Researcher: The target is a probable branched-chain-amino-acid aminotransferase from Hyphomonadaceae, with this sequence: MPVIQLNQSVSSANSVRAFDLTDRGLLLGDGVFDTSLVVDGHVVLRDRHIGRLLEACEIFGLDVSDASIEALMDSAVPAGETGALRVTVTRGPGARGLVGTTATTPTVLTSFTPQALNYPPPPVRLGVSAIHRNPTAPSALYKTLSYGDAIMGHRRALEAGFDDALFVTPDGRVSCSSVANIWARFGSALVTPPRGDGVVAGVMRNWILEHAAQAGYQVSERSLRLEDLRDADGVFLTNSLRLLVPVRAIDDLDFAPELPAKLVGLVGDLLTQAARTREA

The starting design is a 90-residue minibinder: MSGKMSKEEKRKKFEKMKENFEEVLKEVGEEELIEEMRKYFEKALEEVVEKDLDVVVAFKRFMDEVLSKEGRDELYEEHPEAVYRVFNDA

Modelled complex:
Amino acid sequence: MPVIQLNQSVSSANSVRAFDLTDRGLLLGDGVFDTSLVVDGHVVLRDRHIGRLLEACEIFGLDVSDASIEALMDSAVPAGETGALRVTVTRGPGARGLVGTTATTPTVLTSFTPQALNYPPPPVRLGVSAIHRNPTAPSALYKTLSYGDAIMGHRRALEAGFDDALFVTPDGRVSCSSVANIWARFGSALVTPPRGDGVVAGVMRNWILEHAAQAGYQVSERSLRLEDLRDADGVFLTNSLRLLVPVRAIDDLDFAPELPAKLVGLVGDLLTQAARTREA
Amino acid sequence: MSGKMSKEEKRKKFEKMKENFEEVLKEVGEEELIEEMRKYFEKALEEVVEKDLDVVVAFKRFMDEVLSKEGRDELYEEHPEAVYRVFNDA
Repeated sequence: MPVIQLNQSVSSANSVRAFDLTDRGLLLGDGVFDTSLVVDGHVVLRDRHIGRLLEACEIFGLDVSDASIEALMDSAVPAGETGALRVTVTRGPGARGLVGTTATTPTVLTSFTPQALNYPPPPVRLGVSAIHRNPTAPSALYKTLSYGDAIMGHRRALEAGFDDALFVTPDGRVSCSSVANIWARFGSALVTPPRGDGVVAGVMRNWILEHAAQAGYQVSERSLRLEDLRDADGVFLTNSLRLLVPVRAIDDLDFAPELPAKLVGLVGDLLTQAARTREA
Repeated sequence: MSGKMSKEEKRKKFEKMKENFEEVLKEVGEEELIEEMRKYFEKALEEVVEKDLDVVVAFKRFMDEVLSKEGRDELYEEHPEAVYRVFNDA
């Protein structure tokens, strides 16, 4: 069962802390979020998640401090628990008008959902969506609250018998799924679309770009077209919760549903290191 | 809705992973490791239950102690299905 905390640290001494229904995050999608994996009370890749959230806050002009985000994340993680942690930062209640005011008091929400880890997860089938990813949109590059297109793409994929949607740009470059970055394997080469193809810089994606050479892979960011995937030895998805997800099909194109074996081990080592506890 | 496992459910799943791992070790000819694993399994299981640890991560750690990281990687390369067989019921 999810545990949700409203961590508005700014309140009057005599007020009950409640979410303000005039919050621009609710009314306009004016906010950002970050989702991270928690294992045995520890946030996996904690500093990367904090950095990604703070970068998005800076880009969108959401005035929060590093220290306040760190404190709220730490307080939202139950001791010894495993699950998903989501941190949401909205513009908060604000002045009238589309832009609002730079002197707002952002609302910070944390949500922890207990969930046993399932790694590696089973393979998925992707349906290519008719909804395109706009690589110039800030909502394509950052995790914003404007998720309507991803939700609709995902829902339509499920209705069509797939497990998720695969998005492409209007000019046909492969981008991402509704919830994950995508990778194609060509021998020992691991290729993922660059940010210019309308992808969020996933924490796991960036970690793999920096560390997969330790496991003998050559990693690169390169635009892909759907026809390039015909030559791939495998395709997989990455995000912070499911880590590595094999893709067994994109529309009618089938793949061997195997992950790169040494990458599976390398990511597994990351999880076991994150779960370590030390006694004084 | 909740993904949180009870301690009894963790015990059962950890024991099932052990059975699956034993089957894999038999198939790959590492039967000597089965006796080593069985010798220390109850202590590992007690720790998982006592500290309420995630069973998948805990078993990956235990498996690395039995095989080493190098042995785990070799197993995964030679027998890719072992990754799923040990940790999944299906």

How does it sit?

Modeller: Every structure and outcome here is a computational prediction, with no assay behind it. The binder's opening loop lies along target Pro114 and Ala116, and binder Asp54 hydrogen-bonds to target Asp40 and Leu117. Helix 3 meets a hydrophobic patch around target Val39 and Leu271. Helix 4 lies against the target helix carrying Asp269, and helix 5 rests on target Pro120.

Researcher: If binder aspartate 52 goes to asparagine and arginine 61 to lysine, is the binder less sticky?

Modeller: Yes, it is predicted to be far less sticky. Loop residue Asp52 only grazes target Asp40 and Gly80, while Arg61, in helix 3, brushes target Thr272, Ala275 and Arg276. The mutant has no reliable pose, and such light contacts explain little.

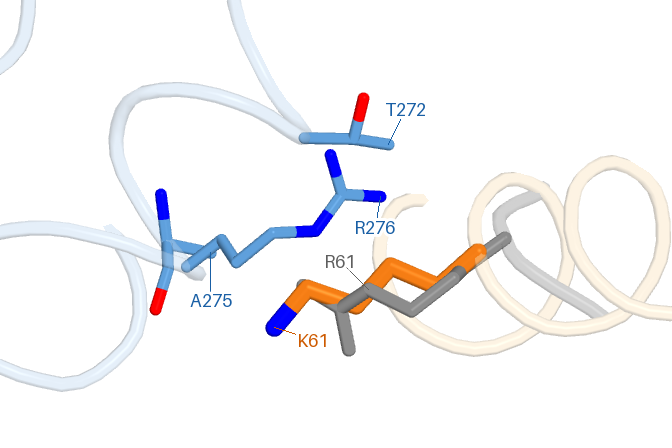
Arginine 61 to lysine beside target Thr272, Ala275 and Arg276, with the old side chain gray, the new one orange and target residues blue. Here and below, any dashes link polar atoms that lie close in one sampled model; some don't hold up in repeat predictions, and the text doesn't count them.

Researcher: Does binder arginine 72 to threonine, with valine 83 to leucine, tighten or loosen the complex?

Modeller: It loosens the modelled complex. Arg72, in helix 4, lies against target Gly265 and forms a salt bridge with target Asp269; Val83, in helix 5, touches target Pro120. No dependable pose emerges. Short, neutral threonine cannot make that bridge, but the larger leucine could also be responsible.

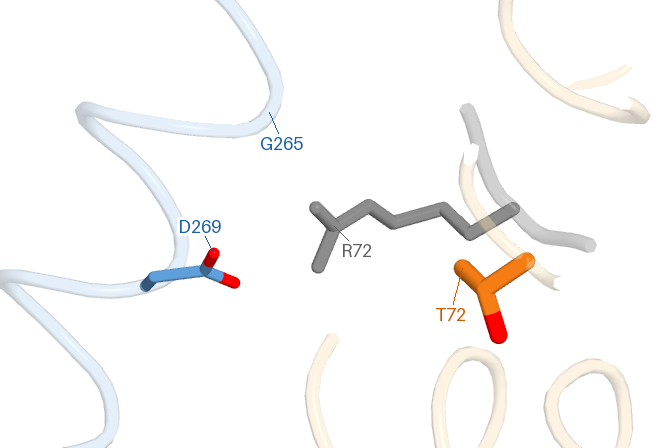
Arginine 72 to threonine, laid onto the earlier pose, beside target Gly265 and Asp269.

Researcher: What does binder glutamate 77 to methionine do to complex formation?

Modeller: Formation is predicted to be strongly disfavoured. Glu77, in helix 4, only skims target Ala261 and Lys262, yet the mutant finds no convincing placement. Attraction to the lysine may matter, though the contacts alone don't account for so large a loss.

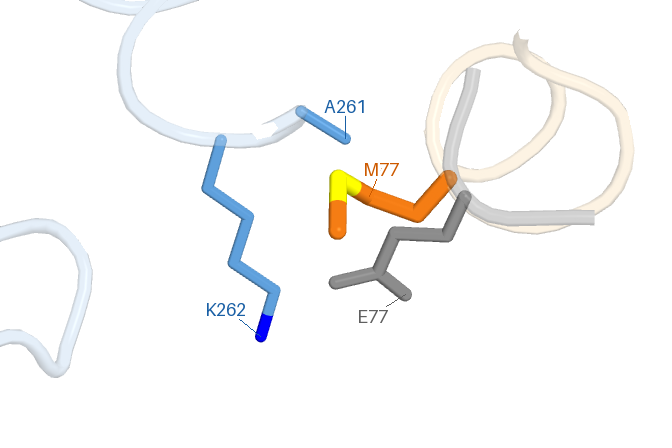
Glutamate 77 to methionine, laid onto the earlier pose, beside target Ala261 and Lys262.

Researcher: Is the binder less sticky with its methionine 1 changed to serine and proline 80 to methionine?

Modeller: Yes, much less sticky in the prediction. Met1 has no steady target contact, whereas Pro80, in helix 5, rests against target Glu258. The mutant's placement is uncertain. The proline is the likelier cause, but this pair cannot separate them.

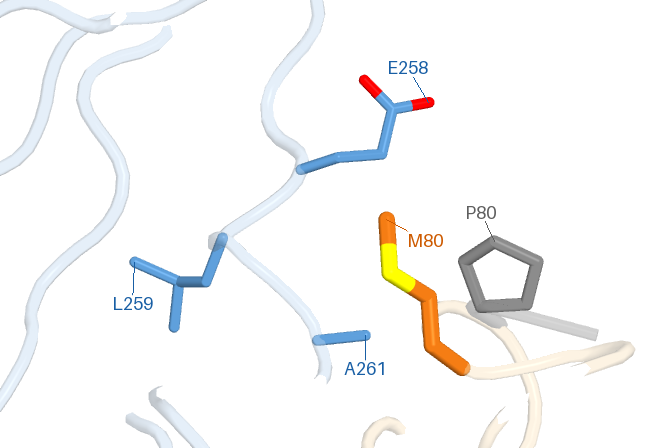
Proline 80 to methionine beside target Glu258, Leu259 and Ala261.

Researcher: Does binder proline 80 to arginine, alone, tighten or loosen the complex?

Modeller: It greatly loosens the modelled complex. Arginine might seem a natural partner for target Glu258, which the proline touches, but no reliable pose results. Both replacements tried here are long and flexible, so I infer that proline's compact shape or backbone rigidity matters.

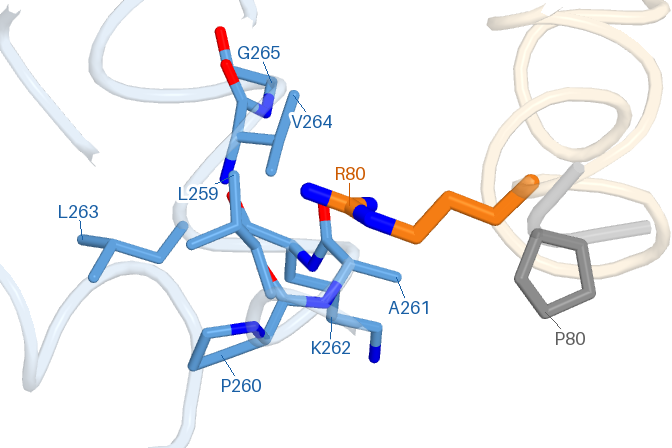
Proline 80 to arginine, laid onto the earlier pose, beside target Leu259 through Gly265.

Researcher: How does binder lysine 69 to tyrosine affect complex formation?

Modeller: It is predicted to disfavour it strongly. Lys69, in helix 4, lies against target Asp269, and with tyrosine the binder has no settled position. A bulky, neutral ring probably suits that acidic spot less than a flexible, positive chain.

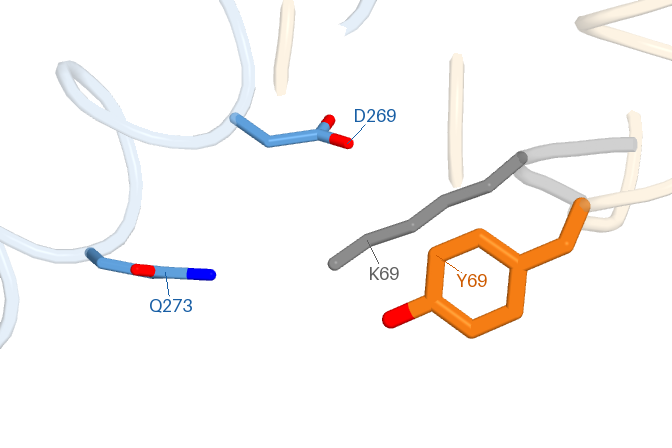
Lysine 69 to tyrosine, laid onto the earlier pose, beside target Asp269 and Gln273.

Researcher: Do binder aspartate 54 to valine and glutamate 77 to tyrosine reduce stickiness?

Modeller: Yes, the expected reduction is large. Asp54, in the loop before helix 3, touches target Thr82 and hydrogen-bonds to target Asp40 and the backbone of Leu117. The mutant has no trustworthy pose. Valine's side chain cannot hydrogen-bond, but replacing Glu77 is costly even alone, so the blame stays unassigned.

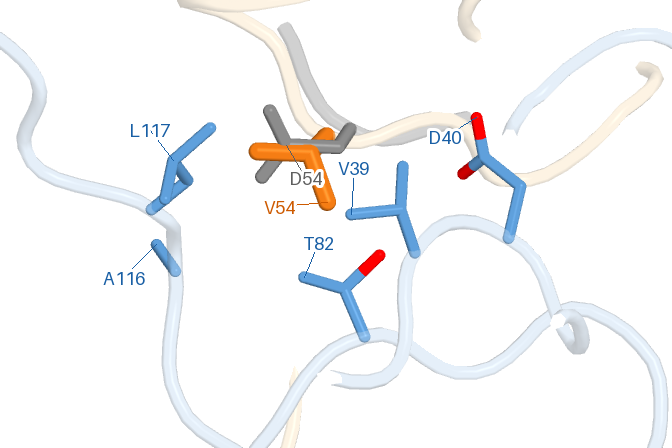
Aspartate 54 to valine, laid onto the earlier pose, beside target Asp40, Thr82 and Leu117.

Researcher: Does binder arginine 61 to leucine tighten or loosen the complex?

Modeller: It tightens the modelled complex, and this mutant becomes the running best. Where arginine only brushes the target, leucine packs against target Thr272, and binder Tyr76 gains contact with target Gly265. Leucine plausibly suits threonine's methyl group while removing a positive charge near target Arg276, a charge the earlier lysine keeps.

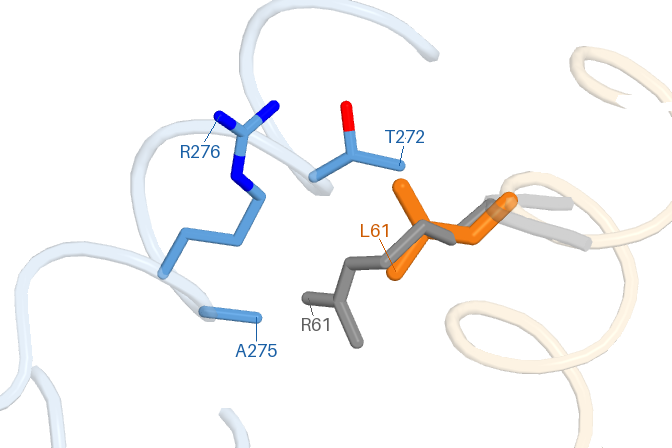
Arginine 61 to leucine beside target Thr272, Ala275 and Arg276.

Researcher: With Leu61 carried forward, what does binder asparagine 88 to histidine do to complex formation?

Modeller: Formation is predicted to be disfavoured. In the running best, Asn88, in the closing loop, hydrogen-bonds to the backbone of target Pro120. Histidine keeps that bond and adds another to target Asn118, while binder Asp64 gains a salt bridge with target Arg276. However, binder Val56, Val57 and Tyr84 lose contact with target Tyr119, Val39 and Pro246, respectively. The lost packing may outweigh the polar gains.

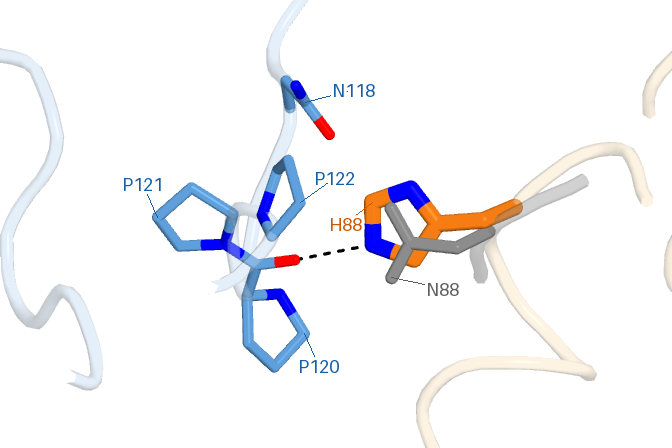
Asparagine 88 to histidine beside target Asn118, Pro120, Pro121 and Pro122.

Researcher: Is the binder less sticky with its aspartate 64 and tyrosine 84 both changed to leucine?

Modeller: Yes, far less sticky by prediction. Asp64, in helix 3, sits near the like charge of target Asp269. Tyr84, in helix 5, packs against target Pro120, Pro246 and Leu259, and hydrogen-bonds to Leu259's backbone. The mutant has no clear pose. Losing the ring and hydroxyl could outweigh any relief of repulsion, though neither mutation is isolated.

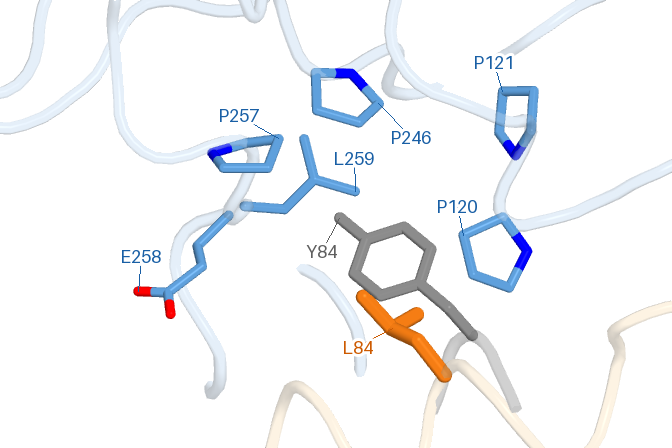
Tyrosine 84 to leucine, laid onto the earlier pose, beside target Pro120, Pro246 and Leu259.

Researcher: Does binder lysine 69 to glutamate tighten or loosen the complex?

Modeller: It loosens the modelled complex. Lysine's contact with target Asp269 gives way to two neighbouring negative charges, and binder Arg72 loses its packing against target Gly265. Together with the tyrosine mutant, this suggests a preference for positive charge, although charge alone doesn't explain why tyrosine fares worse.

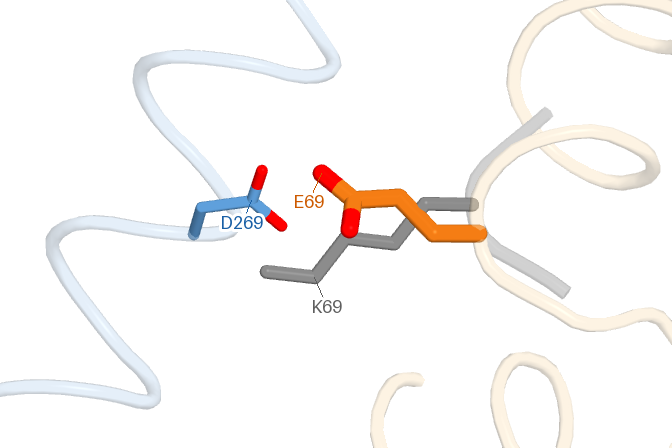
Lysine 69 to glutamate beside target Asp269.

Researcher: What does binder valine 57 to alanine mean for complex formation?

Modeller: Formation is predicted to be heavily disfavoured. Val57, in helix 3, nestles against target Val39, Leu271 and Thr272, and the alanine mutant has no dependable placement. A lone methyl group probably leaves this hydrophobic patch underfilled.

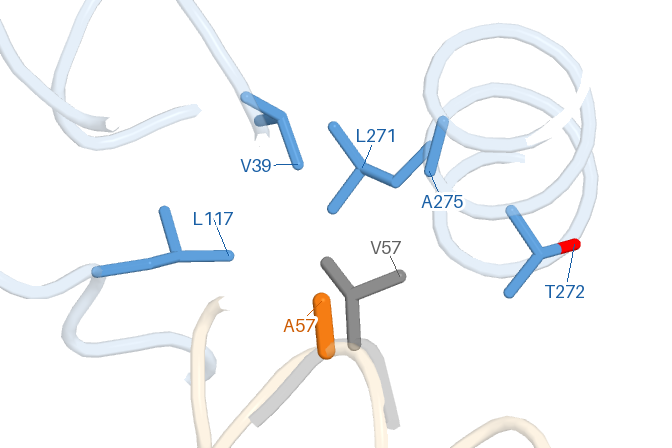
Valine 57 to alanine, laid onto the earlier pose, beside target Val39, Leu271 and Thr272.

Researcher: Does binder tyrosine 76 to alanine make it less sticky?

Modeller: No, it is predicted to be about equally sticky, so the running best stays. Tyr76, in helix 4, covers target Ala261, Val264 and Gly265; alanine reaches only Ala261. Binder Asp73 picks up target Lys262, and binder Tyr84 trades target Pro246 for Pro122 and Pro123, while binder Val57 loses target Val39. The gains may offset the losses.

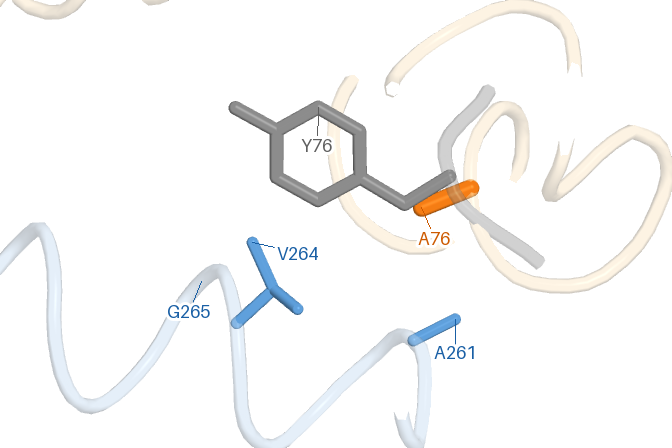
Tyrosine 76 to alanine beside target Ala261, Val264 and Gly265.

Researcher: Does binder lysine 60 to leucine, with asparagine 88 to histidine, tighten or loosen the complex?

Modeller: It tightens the modelled complex, and both mutations are carried forward. Lys60, in helix 3, touches target Gly268, whereas leucine packs against target Leu271 and Thr272. His88 keeps the backbone hydrogen bond to target Pro120 and also packs against it. Binder Asp64 again pairs with target Arg276, and binder Tyr84 swaps target Pro246 for Pro122. Since histidine alone is unfavourable, Leu60 probably drives the gain by extending the hydrophobic contact, though the two may cooperate.

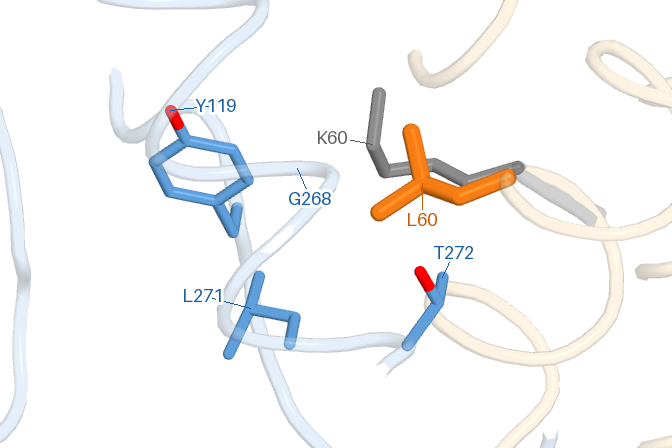
Lysine 60 to leucine beside target Tyr119, Gly268, Leu271 and Thr272.

Researcher: Which design is best overall?

Modeller: The one carrying Leu60, Leu61 and His88, which is predicted to bind far better than the start, with a confidently modelled interface. Its sequence is: MSGKMSKEEKRKKFEKMKENFEEVLKEVGEEELIEEMRKYFEKALEEVVEKDLDVVVAFLLFMDEVLSKEGRDELYEEHPEAVYRVFHDA

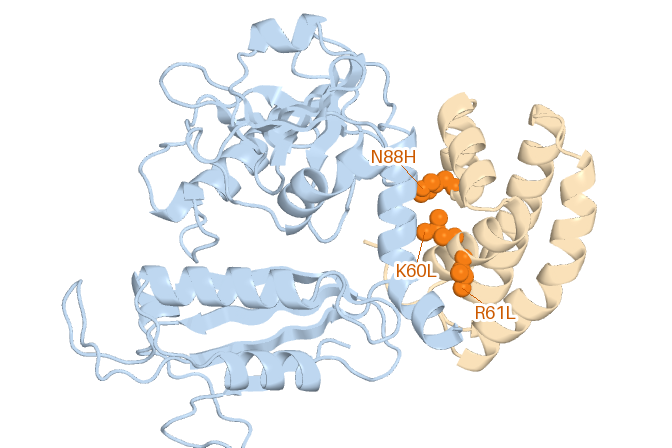
The final complex, with the target pale blue, the binder pale orange and side chains that differ from the start as orange spheres.

Researcher: What does this target want from a binder?

Modeller: The predictions favour hydrophobic side chains on helix 3: valine at binder position 57 and leucines at 60 and 61, together covering target Val39, Leu271 and Thr272. They favour positive charge facing target Asp269, from binder Lys69 and probably Arg72, and keeping binder Glu77 and Pro80. Binder Asp54's hydrogen bonds and Tyr84's ring against the target's prolines look worth preserving, though both are changed only in pairs. Binder Tyr76 can shrink at little predicted cost, and His88 is supported only alongside Leu60.

The predictions argue against shrinking binder position 57, putting an acid or an aromatic ring at 69, or placing long side chains at 80. They also caution against assuming that a lightly touching residue is free to change.